# Design review: a minibinder for a cullin N-terminal domain

The target is an asterid protein containing a cullin N-terminal domain. The site is mostly helical, with hydrophobic residues flanked by charged ones. Every structure and binding outcome here is a prediction from a modeled complex, not a measurement.

Target sequence: MAGAAAMNNKMSFNEAWPILQEEAINKLIHNLEVLEGSQLNNQCFTSDDYMRLYTVVYNVCYPNNMSPDVEKLYEQYKRTFEDYISSKVLPSLRGKENEDLLEKLLRRWNNHKTMTRWLSRFFNYLSRCFIPLRKLPSLQETSHLTFRNLVHGEIKDHIIGAIISLVSS

Starting binder: RRSARPKYSPSELDEFAELIERLADLSWDDDDDDDDDSDSDSESDELFDQIVRFVMKYHGSSPDGQDPRKARLLIELLRFLKGDD

Folding the sequences together gives this model.
């Protein structure tokens, strides 16, 4: 009886991911790109939105927090940042130089921190068991390291050159 | 040279560039080595402080206030490079 009730709310990764992609990720990215990060606040997601999206994550994870579906959920959380950075952030930085590059980089970094605050809240059930038991970085660390690694891997020399140019001018 | 901002000498700019590159390398290379070693964190903090002193020497002392924006921008970028935040 209790198992049957739990299975009624249980979601597979394949059932949950389209909901998370559309209602959390796509909505958040749209607001970040349109508003350029300014004024992205609680008006983008209500408390009811948060609880609904958090519950989708919970329904994938509970009761078997170590299932392959939970691992897929974590991997797709990380991939969301990789895809966004590769498709939107890095292209917006290419071809910029000096102060223009640095200002855009910081604007993109600040938007990335906002994106992380919202997505980590939606996915925070992963922090209960999966992340500690697998000794993985926190949801915030995962996202921030992904940004720094991809940005550094592509434009480190341009960033350093831009800083030297700004200091020299 | 009336109220003009001091300029780095060529050797100072080379030293500054090396310090920036070292800070970025220490913070971003992520070897999976045990980097909660206090010496590694100390080196990154020491490099950051040294670079901030260069920035403040040349950009943070303007009496008209126009340079504080550039100094602020530079410090935020250094925090980003260091990995603070």

Below, residues numbered up to 85 belong to the binder, and higher numbers to the target. Binder helices 1 and 3 form most of the starting interface. Each variant is built on the best design so far, called the reference.

## 1. F80Y, L81M, G83M

In helix 3, F80 rests against L105, W109, F147 and R148, and L81 against I163. Loop residue G83 grazes R148. The substitutions tighten the binder's predicted hold, and this variant becomes the reference.

Y80 stays among the hydrophobic residues and hydrogen-bonds to H152, M81 keeps I163, and M83 reaches W109 and R148. The added hydroxyl and extra buried surface may both help.

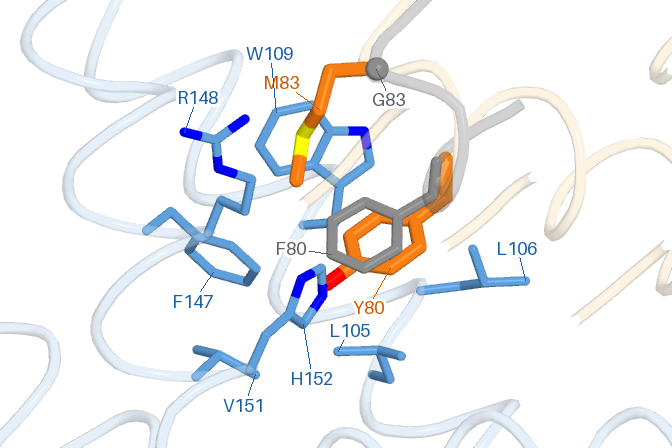
F80Y and G83M near W109, F147, R148 and H152, with old side chains gray, new ones orange and target residues blue. These views use one predicted model apiece and draw its polar contacts as dashes; a bond that most other predictions lack is treated as absent in the text.

## 2. A17I, S27Y, W28Q

In helix 1, A17 touches I164, S27 hydrogen-bonds to R148 through backbone, and W28 lies against R148, H152, K156 and I160. Relative to the reference, the modeled interaction is weaker.

I17 and Y27 preserve their contacts, but Q28 retains only K156. Losing the broad indole ring is the likeliest cost.

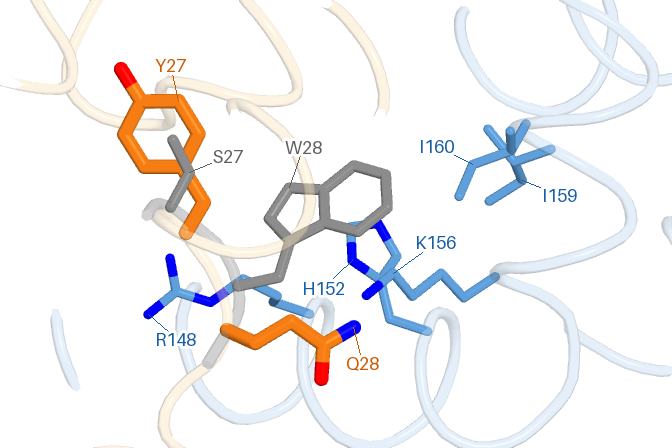
W28Q and S27Y beside R148, H152, K156 and I160.

## 3. A17D, D29S, Y80H

A17 meets I164, D29 forms a salt bridge with K156, and Y80 sits by W109 and F147. This variant is predicted to bind far less avidly than the reference.

No reliable pose emerges. A charge beside I164, a lost salt bridge and a smaller, more polar ring at 80 are all possible causes.

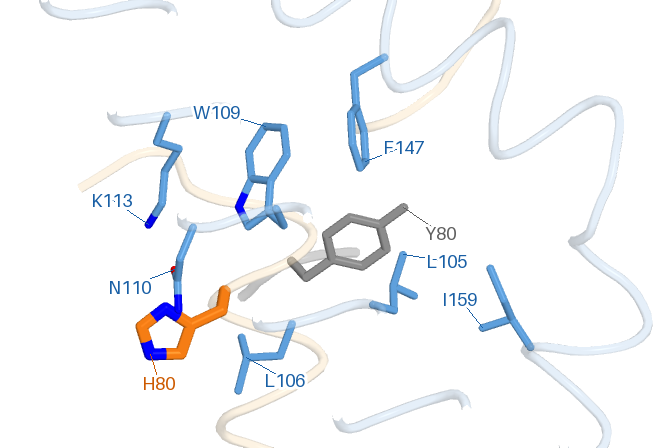
Y80H among L105, W109 and F147.

## 4. F16H, L74M, L77F

F16 covers I163, I164 and V167, L74 contacts L166 and V167, and L77 contacts L102, L106 and I163. Predicted affinity is compromised.

The pose shifts: H16 only brushes I164, M74 trades V167 for I163, and F77 trades L106 for I159. Histidine probably covers this nonpolar patch poorly, and phenylalanine may crowd position 77.

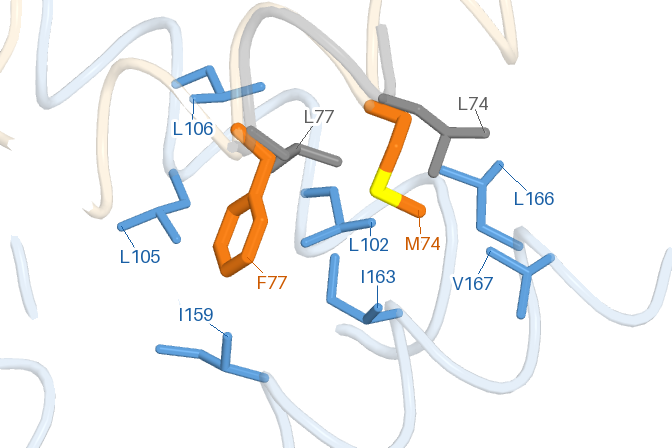
L77F and L74M near L102, I159, I163 and L166.

## 5. E21D, K70L, Y80G

E21 skims I160. K70 leans on L166 and hydrogen-bonds to the backbones of L166 and S169, while Y80 bonds to H152. Versus the reference, the variant is expected to be a much weaker binder.

Its placement is too uncertain to read contacts. Glycine removes the aromatic ring and can destabilize a helix, and leucine cannot supply lysine's side-chain hydrogen bonds.

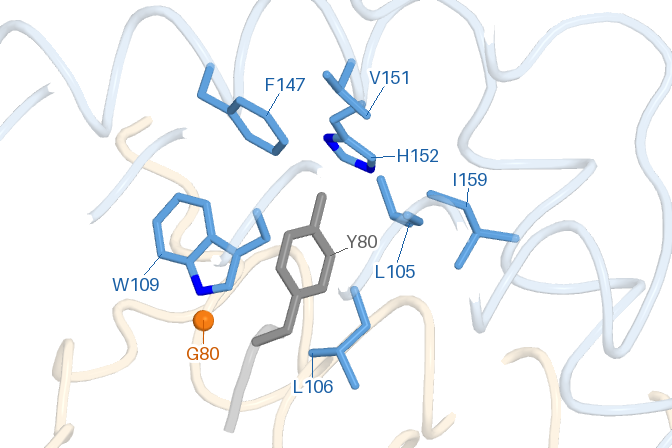
Y80G beside L105, W109, F147 and H152.

## 6. S3V, I75G, L77V

S3 and I75 make no consistent target contact, while L77 meets L102, L106 and I163. The modeled hold is tighter, making this variant the reference.

V77 keeps the same partners in a shifted pose, where E21 settles against I160 and H59 bonds to the V167 backbone. V3 and G75 stay off the target. A smaller residue at 77 may let the helix seat better, but the contacts do not clearly explain the gain.

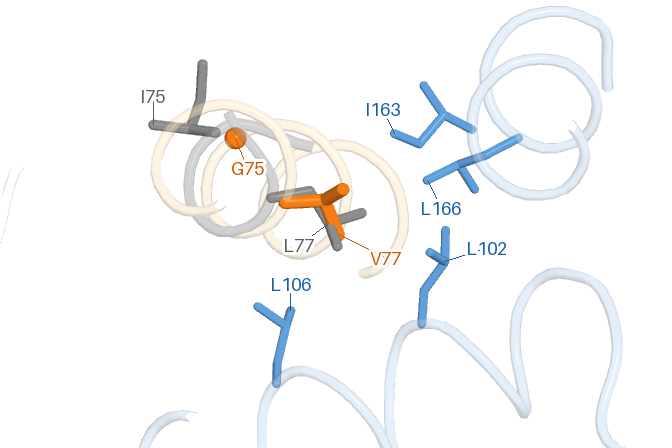
L77V and I75G, with L102, L106, I163 and L166.

## 7. A24K, S27L, D49E

A24 and S27 lightly touch K156 and R148 respectively, and D49 in helix 2 has no regular partner. The predicted interaction is weaker than the reference's.

K24 contacts K156 and I160 and pairs with D157, L27 makes a backbone hydrogen bond with R148, and E49 remains unengaged. However, the D25–K156 salt bridge disappears, perhaps because the new lysine disturbs K156.

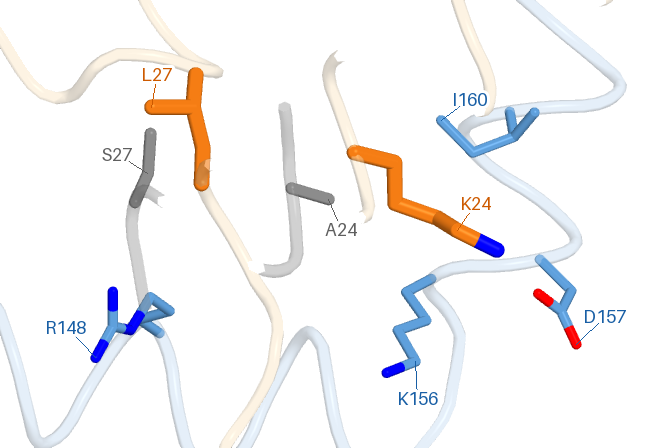
A24K and S27L near R148, K156, D157 and I160.

## 8. E21A, K70L, L73S

E21 contacts I160 near the like-charged D157. K70 touches L166 and bonds to S169, and L73 spans E99, L102, E103 and L166. The variant is predicted to bind less avidly than the reference.

A21 and S73 lose their contacts, and L70 keeps only L166. Reduced packing and the lost S169 bonds probably outweigh any relief of charge repulsion.

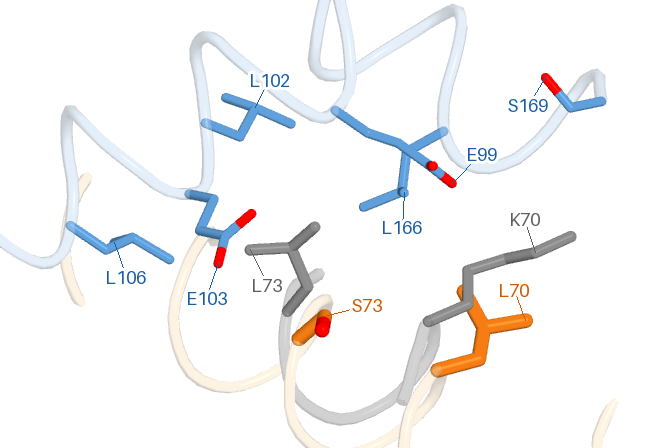
L73S and K70L beside L102, E103, L166 and S169.

## 9. R1H, I20L, D31I

Loop residues R1 and D31 have no lasting target contact, and I20 lies against I160 and I163. Predicted affinity is improved, and this variant becomes the reference.

H1 stays free and L20 keeps both partners. I31 now nestles against E141, H144, L145 and R148, while W28 gains W109 and F147. Replacing a charge with a hydrophobic group that covers new surface plausibly drives the gain, though D31I is not tested alone.

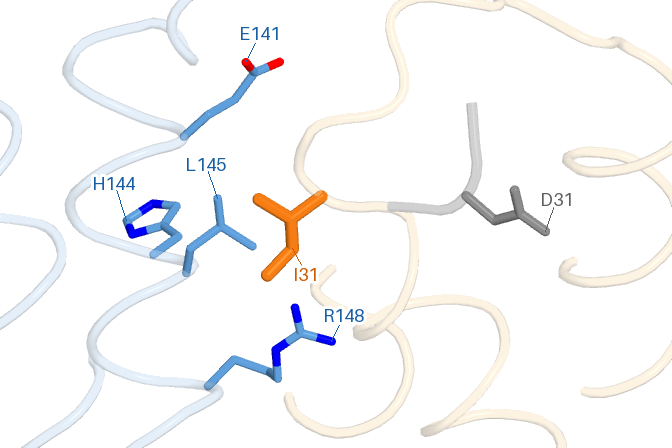
D31I by E141, H144, L145 and R148, with the old binder laid onto the new pose.

## 10. R5L, A17L, L20A

R5 hydrogen-bonds to the S169 backbone, A17 grazes I160 and I164, and L20 covers I160 and I163. The modeled variant is a far weaker binder than the reference.

L5 and L17 make only glancing contacts, and A20 none that persists. Alanine probably leaves a gap over the isoleucines that L17 does not fill.

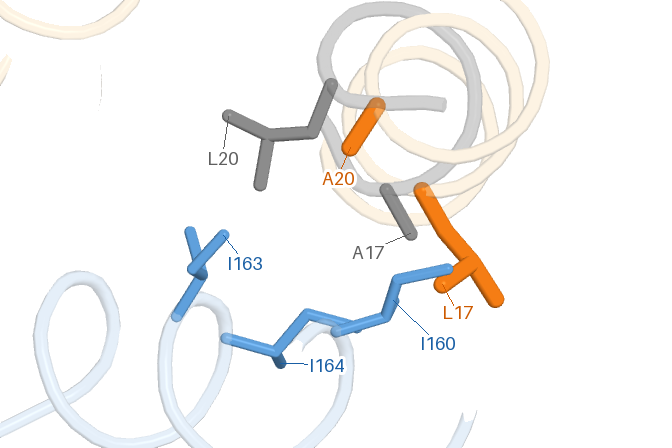
L20A and A17L facing I160, I163 and I164.

## 11. A17L, L74Q, E76Y

A17 sits at the edge of I160 and I164, L74 against L166 and V167, and E76 against L106. The predicted hold is far looser than the reference's.

The model cannot place this binder dependably. A polar glutamine on hydrophobic surface is one suspect, and added bulk at 17 or 76 is another.

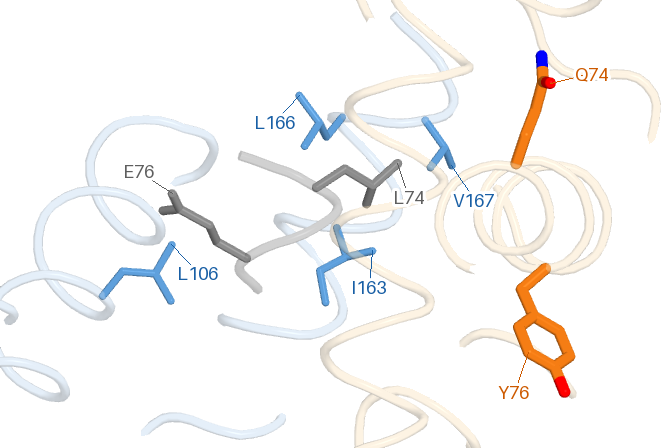
L74Q and E76Y near L106, L166 and V167, with the variant laid onto the earlier design's pose.

## 12. D30S, D35G, H59A

Loop residues D30 and D35 lack regular partners. H59, in helix 2, touches V167 and bonds to its backbone. The computed interaction is about as strong as before, and the reference stays.

None of the new residues engages the target, and the R5–S169 bond also goes. These peripheral contacts appear dispensable.

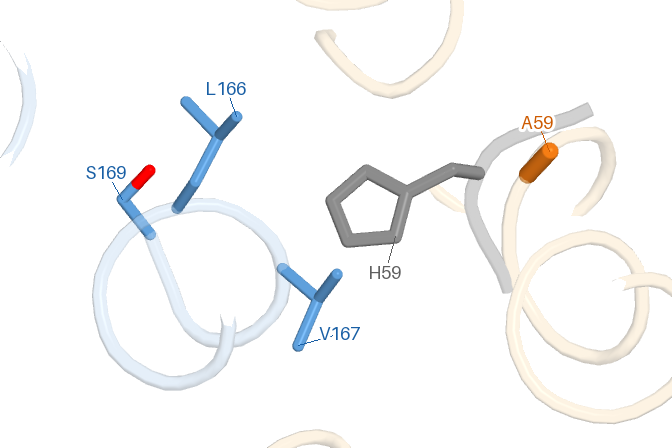
H59A beside L166, V167 and S169.

## 13. L13K, E21D, D25E

L13 contacts I164. E21 and D25 both pair with K156, and E21 also lies against I160. The variant is predicted to bind much less avidly than the reference.

Both salt bridges survive, but D21 loses I160, K13 puts a charged side chain against I164, and W28 leaves W109. Charge pairing apparently cannot compensate for poorer hydrophobic contact.

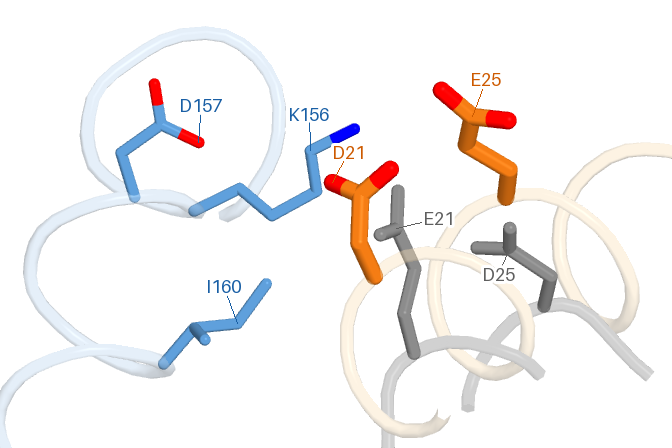
E21D and D25E near K156, D157 and I160.

## 14. D32E, K70V, L73Y

D32 touches L145, K70 engages L166 and S169, and L73 spans E99, L102, E103 and L166. Predicted affinity is compromised.

E32 approaches the like-charged E141, V70 loses the S169 bond, and Y73 keeps only the glutamates. W28 also loses W109 and F147. Repulsion and poorer fit could both contribute.

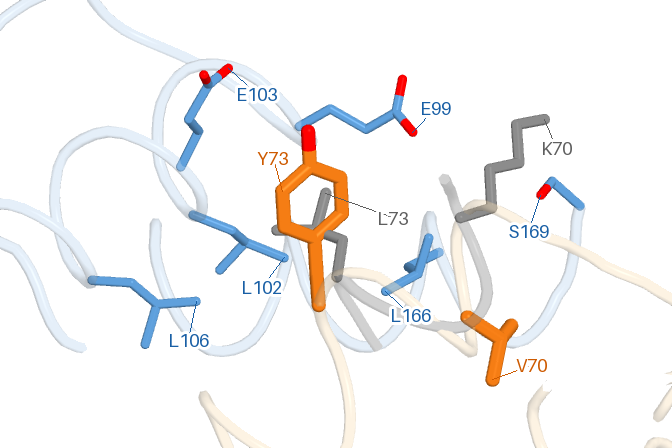
L73Y and K70V among E99, L102, E103, L166 and S169.

## 15. L20I, E21V, H59Y

L20 covers I160 and I163, E21 contacts I160 and pairs with K156, and H59 bonds to V167. Versus the reference, the variant is expected to be the weaker binder.

I20 keeps both partners, V21 keeps only I160, and Y59 disengages. Since variant 12 tolerates losing the H59 contacts, the missing salt bridge or the reversion at 20 seems more likely responsible.

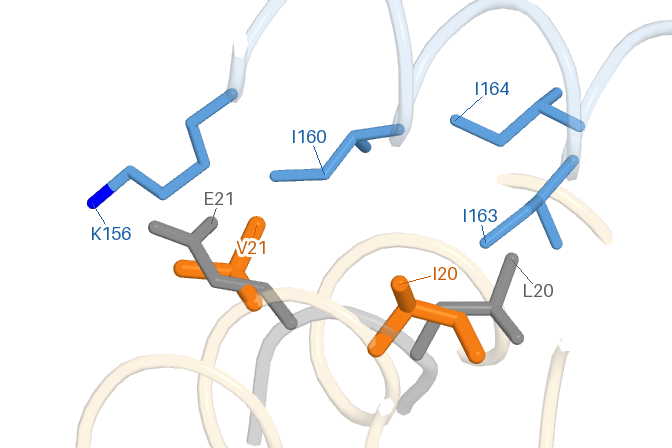
L20I and E21V beside K156, I160 and I163.

## What this target wants

Variant 9 is the best design, with far better predicted binding than the start. It carries R1H, S3V, I20L, D31I, I75G, L77V, F80Y, L81M and G83M.

Final sequence: HRVARPKYSPSELDEFAELLERLADLSWDDIDDDDDDSDSDSESDELFDQIVRFVMKYHGSSPDGQDPRKARLLGEVLRYMKMDD

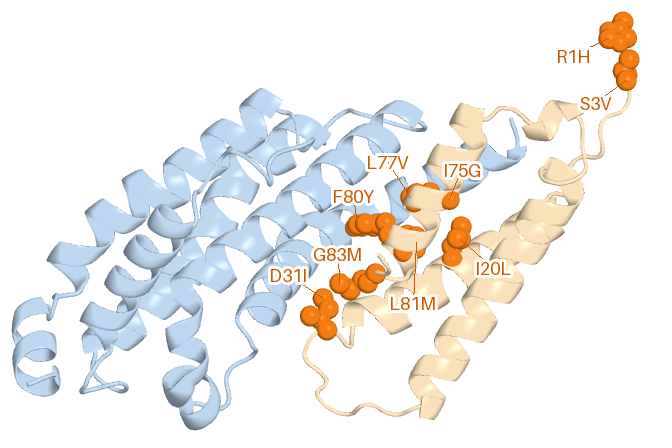
The final complex, with the target pale blue, the binder pale orange and side chains that differ from the start as orange spheres.

Substitutions always come in groups, so individual roles remain inferences. The predictions favor hydrophobic cover of I160, I163, I164, L166 and V167 by binder L13, F16, L20 and L74, with L73 and a compact V77 against L102. They favor large aromatics at 28 and 80 beside W109 and F147, with tyrosine at 80 bonding to H152. M83 and I31 extend this cover toward H144 and L145.

At the rim, the predictions favor E21 and D25 pairing with K156, and K70 bonding to S169. Every variant replacing E21, K70 or A17 is predicted to bind less well, whereas H59 can give way to alanine. Avoid polar residues at 13, 16 and 74, shrinking 20, 28 or 80, aromatic bulk at 73 or 77, and extending acidic side chains toward E141.